The target was a DUF739 family protein from Peptoniphilaceae.

Target sequence: MEVSYNKLKGLMAEKGFTIRSLSKNTGIPVSTLSNKLNGLTEFKTSEILKISYILGISDVTEYFFTVKVRDIERIAK

Starting nanobody, numbered sequentially along the chain: EVQLVESGGGLVQPGGSLRLSCAASGFTISDAAVAWYRQAPGKGRELVAGIMSGGPPLYADSVKGRFTISRDNAKNTLYLQMNSLRPEDTAVYYCAAEELDGDDDDDEIHWGQGTLVTVSS

A model of the two together, with the target as the first chain:
Amino acid sequence: MEVSYNKLKGLMAEKGFTIRSLSKNTGIPVSTLSNKLNGLTEFKTSEILKISYILGISDVTEYFFTVKVRDIERIAK
Amino acid sequence: EVQLVESGGGLVQPGGSLRLSCAASGFTISDAAVAWYRQAPGKGRELVAGIMSGGPPLYADSVKGRFTISRDNAKNTLYLQMNSLRPEDTAVYYCAAEELDGDDDDDEIHWGQGTLVTVSS
Repeated sequence: MEVSYNKLKGLMAEKGFTIRSLSKNTGIPVSTLSNKLNGLTEFKTSEILKISYILGISDVTEYFFTVKVRDIERIAK
Repeated sequence: EVQLVESGGGLVQPGGSLRLSCAASGFTISDAAVAWYRQAPGKGRELVAGIMSGGPPLYADSVKGRFTISRDNAKNTLYLQMNSLRPEDTAVYYCAAEELDGDDDDDEIHWGQGTLVTVSS
């Protein structure tokens, strides 16, 4: 299983952030954010902290270090 | 030359405590993003705790309330106080640093050698 950023992308959408607007608010270049959100390179400590401050993340593991588990999100019924 | 030297690891029983130290040279830790990472056998490296100027420390949810990251700027040293240790905390713990002086494109994470923490009865 690979590291999934789907929860991070979902939080961005919930809070009204695009890659461009997150880049503007964190100072992280758009290309850097895009590459890392697509799993091409790992997030650095400074990037994790900056993104977490902007998005109000308190559990960095959930958003940056979690492998996707397929069936947990289907509990709605 | 940037160097990070970890110490304080060892064997401890569940419920015990350890304090890890990371002595830094070649840069000022208050000017850096600094963190503790850990890597358990057969797993990827994960952030345990991180801190930089301008914001509060952040923790992995699994260690909140049990671990505390701190800095002693006079000694240029990063600490991790680990309380209420559990077997799942067993890992090699690494100190990591990134200087924040505006070199974002080429920022390289500097790593220590790692210090083993084993939590076992």

Every structure and binding outcome here came from prediction, with nothing measured.

The first round made the swap D107G in the binder's CDR3, where Asp107 only grazed the target's Lys44. Predicted binding was essentially unchanged, and the starting design remained the baseline, the best design so far. Gly107 was just as peripheral. Elsewhere, binder Glu98 gained a salt bridge to target Lys44 but lost its hydrogen bond to the target's Thr45 backbone, and binder Lys64 lost some contact with target Ser58.

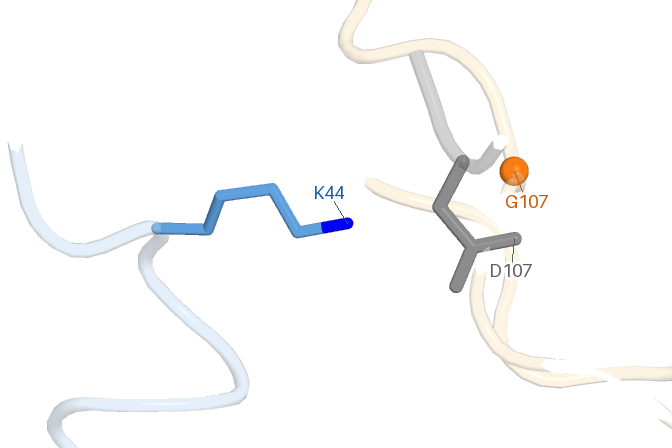
D107G beside target Lys44, with the old side chain in gray, the new residue in orange and the target in blue. Dashes in these pictures mark polar contacts in a single prediction; the text follows the consensus of the predictions, so the two can differ.

Round 2 tried P56A in CDR2. Pro56 had rested against target Tyr53 and hydrogen-bonded to it through its own backbone. The variant was predicted to bind about as well as the baseline and was not kept. Ala56 preserved the backbone bond without the packing, suggesting that the proline ring contributed little.

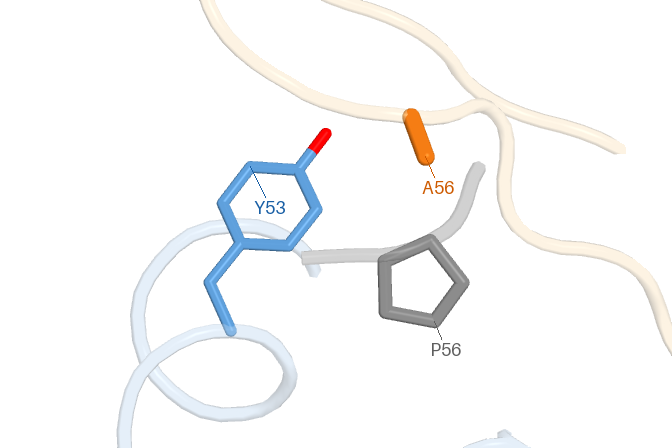
P56A next to target Tyr53.

In round 3, Y59L replaced a CDR2 tyrosine at the fringe of target Ser58, Asp59 and Val60. Predicted binding stayed level, so the baseline stood. Leu59 only brushed target Ser58 and Val60, and binder Lys64 lost a hydrogen bond to that serine. Neither this bond nor the aromatic ring appeared important.

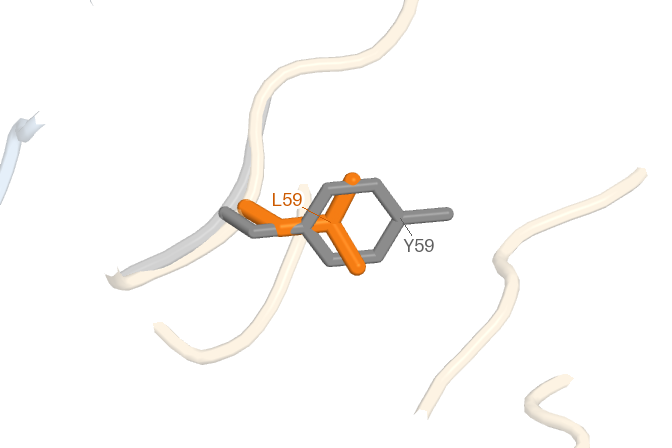
Y59L, with no target residue near enough to be drawn.

Round 4 combined E98Y/I109R in CDR3. Glu98 had lain against target Lys44 and Thr45 and hydrogen-bonded to the Thr45 and Ser46 backbone and the Ser46 side chain, while Ile109 touched target Lys44. Predicted binding was reduced, and the pair was dropped. The variant could not be placed reliably, leaving its contacts unknown. Removing a carboxylate suited to backbone amides and adding positive charge near a lysine were both plausible causes.

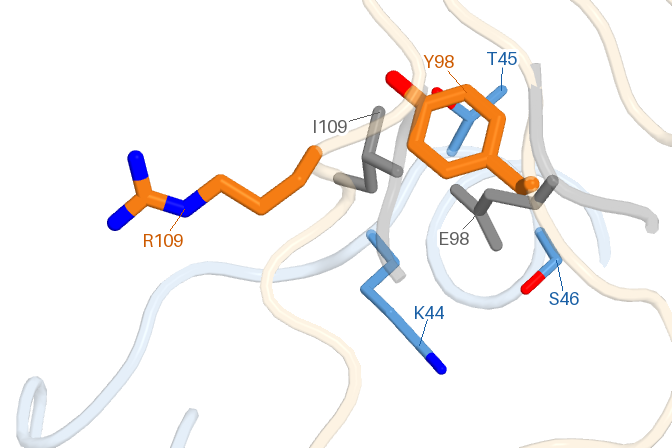
E98Y/I109R overlaid on the baseline pose, with target Lys44, Thr45 and Ser46.

Round 5 introduced M52E in CDR2, where the methionine had spread across target Leu49, Lys50 and Tyr53. There was no real change in predicted binding, and Met52 stayed. Of those target residues, Glu52 touched only Leu49, making no salt bridge with Lys50, and binder Lys64 again lost a hydrogen bond to target Ser58. The contacts did not explain why the lost packing cost so little.

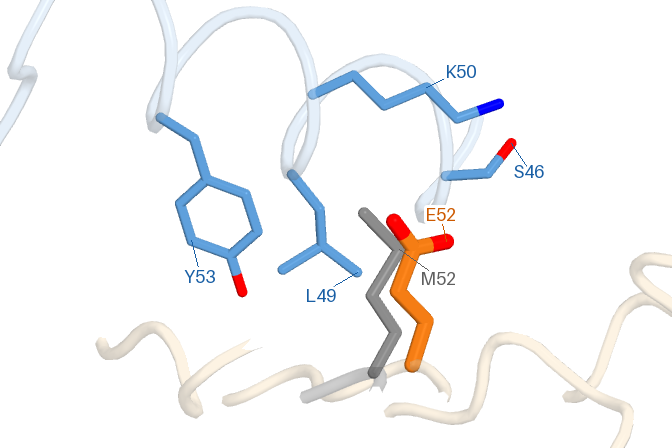
M52E among target Ser46, Leu49, Lys50 and Tyr53.

The CDR2 pair G50F/Y59I followed in round 6. Gly50 had made only glancing contact with target Leu49, as had Tyr59 with target Ser58 through Val60. This variant was predicted to bind far more weakly and was set aside. No dependable pose emerged. Since position 59 had tolerated leucine, a lack of room for phenylalanine at 50 seemed the likelier cause, though neither swap was tested alone.

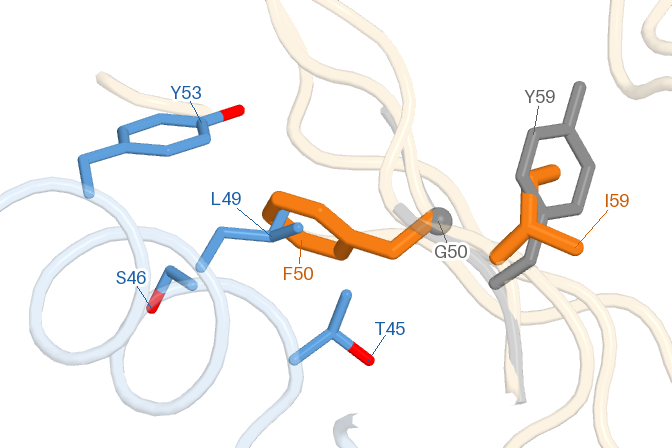
G50F/Y59I superimposed on the baseline pose, with target Thr45, Ser46, Leu49 and Tyr53.

Round 7 made D104G in CDR3, where the backbone of Asp104 had hydrogen-bonded to target Lys44. Predicted binding was about the same, and the swap was not adopted. Gly104 lost that bond and lay loosely by target Gly27, while binder Lys64 gave up some contact with target Ser58. The aspartate therefore did not seem to be an anchor.

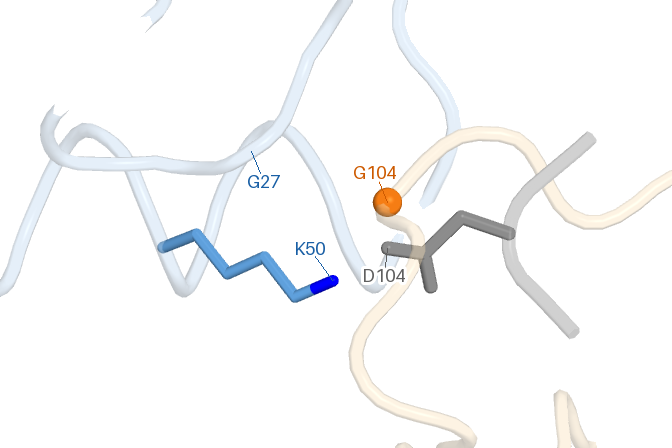
D104G with target Gly27 and Lys50, the earlier binder laid onto the new pose.

Round 8 joined Y59L/E98W, changing both the peripheral CDR2 tyrosine and the glutamate that engaged target Lys44, Thr45 and Ser46. Predicted binding fell sharply, leaving the baseline in place. The model found no convincing arrangement for the complex. Because Y59L alone had been neutral, the result pointed to Trp98, whose bulky ring could not accept hydrogen bonds as the carboxylate had and may not have fitted.

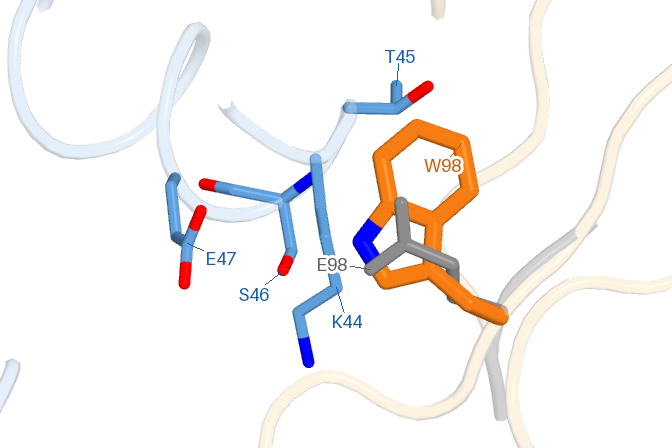
E98W overlaid on the baseline pose, near target Lys44, Thr45, Ser46 and Glu47.

In round 9, Y59R put a positive charge where the tyrosine had skirted target Ser58, Asp59 and Val60. The swap left predicted binding unchanged and was not carried forward. Arg59 stayed at the margin of the same residues and formed no salt bridge with target Asp59, probably because it lay too far away.

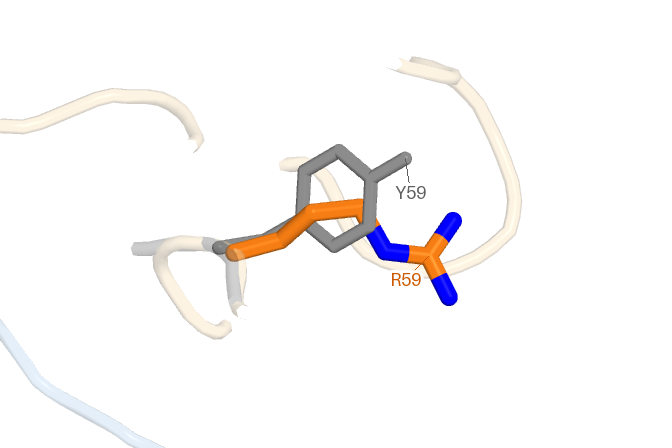
Y59R, with no target residue within drawing range.

Round 10 tested A35V/G55A. Ala35 in CDR1 had sat against target Thr45, and Gly55 in CDR2 had scarcely reached target Tyr53. The pair was predicted to bind more weakly and was discarded. Its pose was too uncertain to read. A branched valine might have crowded target Thr45, or the CDR2 turn might have been disturbed by the alanine, and the round could not distinguish these.

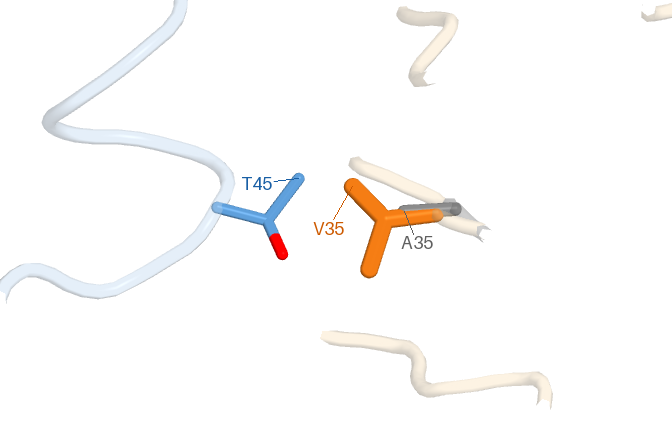
A35V placed on the baseline pose beside target Thr45.

Round 11 paired A35L/I109K, replacing the alanine against target Thr45 and the isoleucine against target Lys44. Predicted binding was greatly reduced, and neither swap was kept. Again there was no trustworthy pose. The result fitted both tight space at binder position 35 and repulsion between a positive residue at 109 and target Lys44, without isolating either.

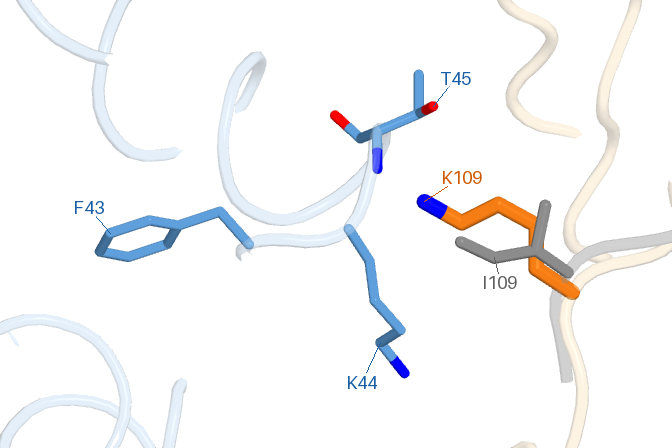
I109K overlaid on the baseline pose, with target Phe43, Lys44 and Thr45.

Round 12 made the single swap I109E at the isoleucine that leaned on target Lys44. Predicted binding improved, and this design became the baseline. Glu109 kept the packing and added hydrogen bonds to the backbone and side chain of target Thr45, while binder Glu98 gave up its own bond to that backbone. A carboxylate probably suited this spot because it could accept bonds from an amide and a hydroxyl, with a favorable positive charge nearby.

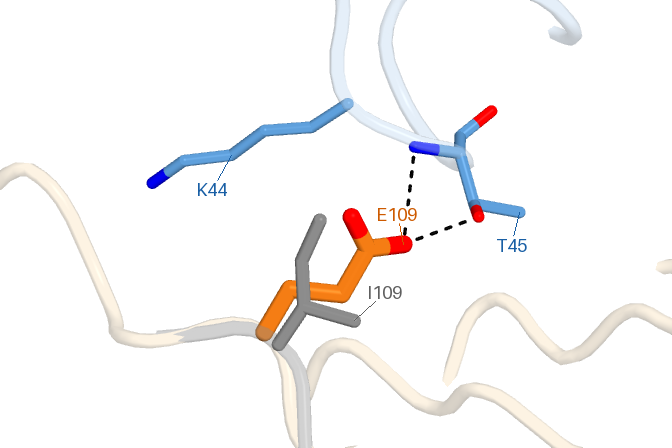
I109E with target Lys44 and Thr45.

Round 13 added P56S/E98R to that baseline. Pro56 had contacted target Tyr53, and Glu98 had touched target Lys44 while hydrogen-bonding to Ser46. The variant was predicted to bind more weakly and was dropped. Ser56 retained only the backbone bond, much as alanine had. Arg98 packed against target Lys44 and Ser46 and still bonded to the serine's side chain, but no longer to its backbone, while binder Glu109 gained packing on target Thr45. The lost backbone bond and the like charge beside target Lys44 offered the likeliest explanation, although a cost from Ser56 was not excluded.

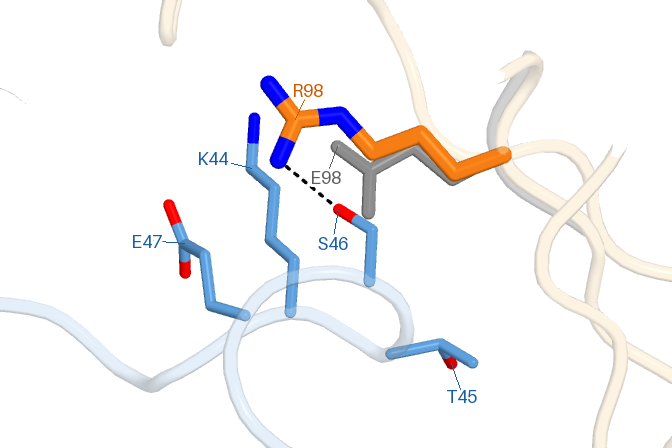
E98R alongside target Lys44, Thr45, Ser46 and Glu47.

In round 14, D107K reversed the charge of Asp107, whose backbone hydrogen-bonded to target Lys44 in this baseline. Predicted binding held steady, and the aspartate was retained. Lys107 made the same bond. Together with the earlier glycine, this suggested that the side chain at 107 mattered little.

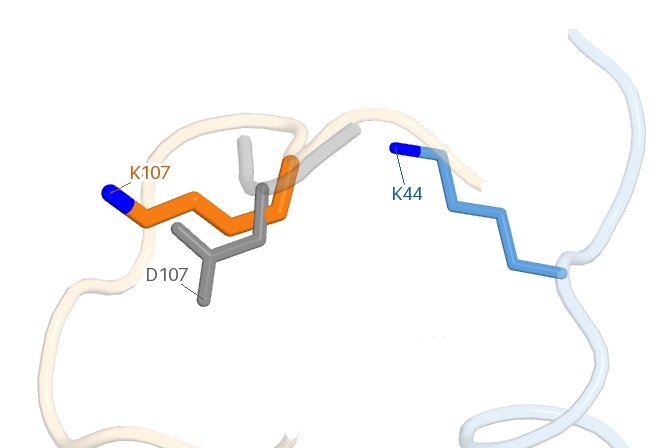
D107K next to target Lys44.

Round 15 tried A33Y/E109Y. Ala33 in CDR1 had nestled against target Thr45 and Ser46, and Glu109 had touched target Lys44 and bonded to Thr45. Predicted binding was reduced, so the baseline stayed. Tyr33 reached target Ser46, Leu49 and Lys50 but left Thr45, while Tyr109 packed against target Lys44 and Thr45 and kept the hydrogen bonds. These contacts did not account for the decline, though bulk at 33 or the missing negative charge at 109 might have.

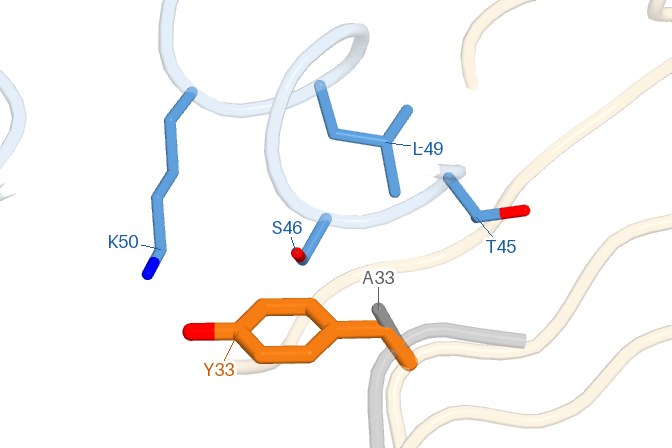
A33Y among target Thr45, Ser46, Leu49 and Lys50.

Round 16 brought G55L/D104Y. Gly55 had only brushed target Tyr53, and Asp104 had no consistent partner in this baseline. The variant was predicted to bind far more tightly and became the new baseline. Leu55 lay across target Leu49, Lys50 and Tyr53, while Tyr104 settled against target Ile28, Pro29 and Thr32 and hydrogen-bonded to Glu47. Binder Met52 gained contact with target Ser46, and target Tyr53 lost its packing with binder Met52 and Leu58 and its bond to the Pro56 backbone. Both swaps plausibly helped by covering nonpolar surface from nearly idle positions, but their shares could not be separated.

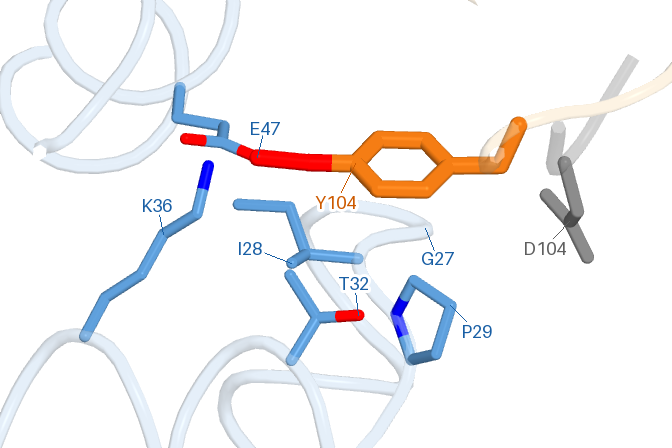
D104Y with target Gly27, Ile28, Pro29, Thr32, Lys36 and Glu47.

Round 17 applied G50M/L55Y to the glycine just within reach of target Leu49 and the leucine covering target Leu49, Lys50 and Tyr53. Predicted binding dropped steeply, and the pair was rejected. Tyr55 kept the leucine's partners, and Met50 pressed against target Thr45, Ile48 and Leu49. The salt bridge from binder Arg45 to target Glu42 disappeared, as did the hydrogen bond from binder Glu46 to target Thr61 and the packing of binder Glu98 on target Ser46. Bulk at 50 may have pushed the surfaces out of register, consistent with round 6, though Tyr55 could also have contributed.

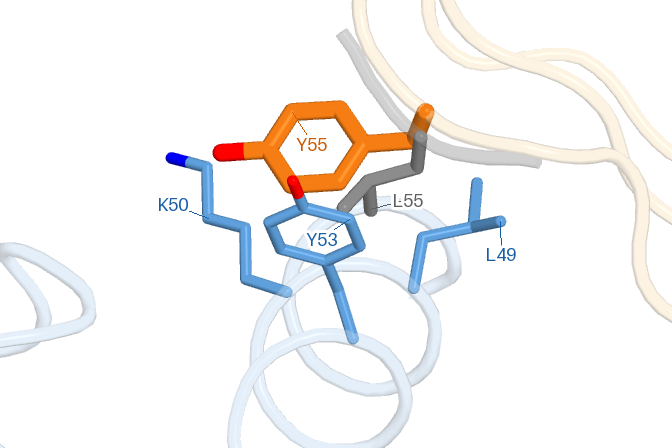
L55Y with target Leu49, Lys50 and Tyr53, the earlier binder superimposed on the new pose.

Round 18 combined A33F/Y104D. Ala33 had touched target Thr45 and Ser46, and Tyr104 had engaged target Ile28, Pro29, Thr32 and Glu47. Much weaker binding was predicted, and the baseline stood. Phe33 met target Ser46, Leu49 and Lys50, whereas Asp104 found no lasting contact. Binder Leu55 lost target Leu49 and Lys50, and binder Met52 lost target Ser46, although the binder's Asp61 backbone gained a bond to target Asp59. The new ring may have displaced Leu55, and removing the tyrosine may have added to the cost.

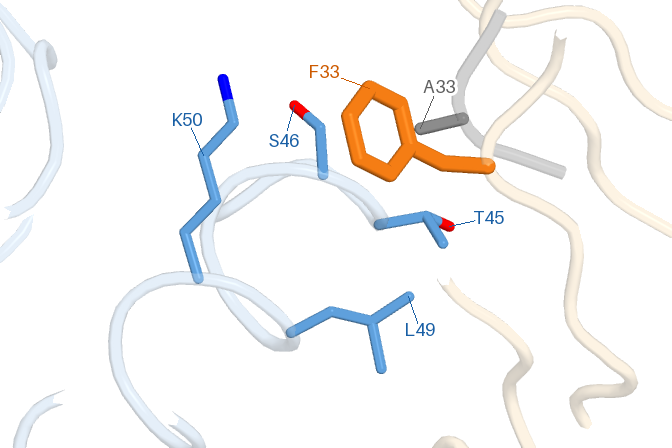
A33F among target Thr45, Ser46, Leu49 and Lys50.

The best design overall came from round 16 and carried G55L/D104Y/I109E. It was predicted to bind far more tightly than the starting nanobody, with moderate confidence in the modelled interface.

Final sequence: EVQLVESGGGLVQPGGSLRLSCAASGFTISDAAVAWYRQAPGKGRELVAGIMSGLPPLYADSVKGRFTISRDNAKNTLYLQMNSLRPEDTAVYYCAAEELDGDYDDDEEHWGQGTLVTVSS

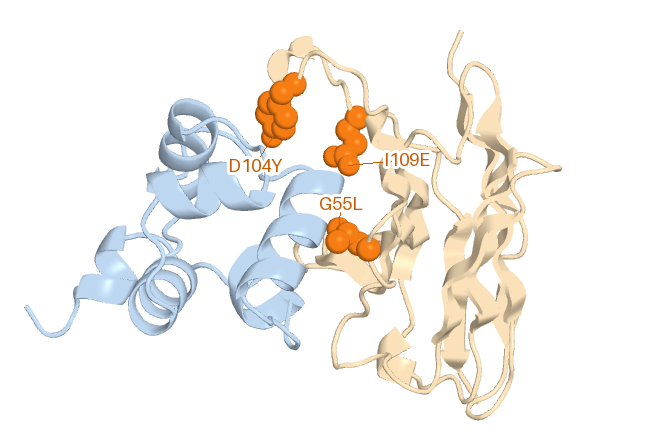
The whole final complex, with the target in pale blue, the binder in pale orange and the side chains that differ from the start as orange spheres.

The predictions favored acidic hydrogen-bond acceptors, Glu98 and Glu109, facing the target's Lys44, Thr45 and Ser46. They also favored, as a pair, an aliphatic Leu55 across target Leu49, Lys50 and Tyr53 and an aromatic Tyr104 that covered target Ile28, Pro29 and Thr32 while bonding to Glu47. The binder's framework, never varied, supplied further contacts: Tyr37 and Leu47 against target Phe65, Arg45 with target Glu42, and Glu46 with target Thr61.

Small residues appeared preferable at binder positions 33, 35 and 50, since every variant that enlarged one had reduced predicted binding, although each also carried another swap. The same held for aromatic or positively charged residues at 98 and 109. Single swaps at 52, 56, 59 and 107 made little difference. Overall, the predictions favored extending nonpolar contact from the loop edges while avoiding added bulk at the center and positive side chains facing target Lys44.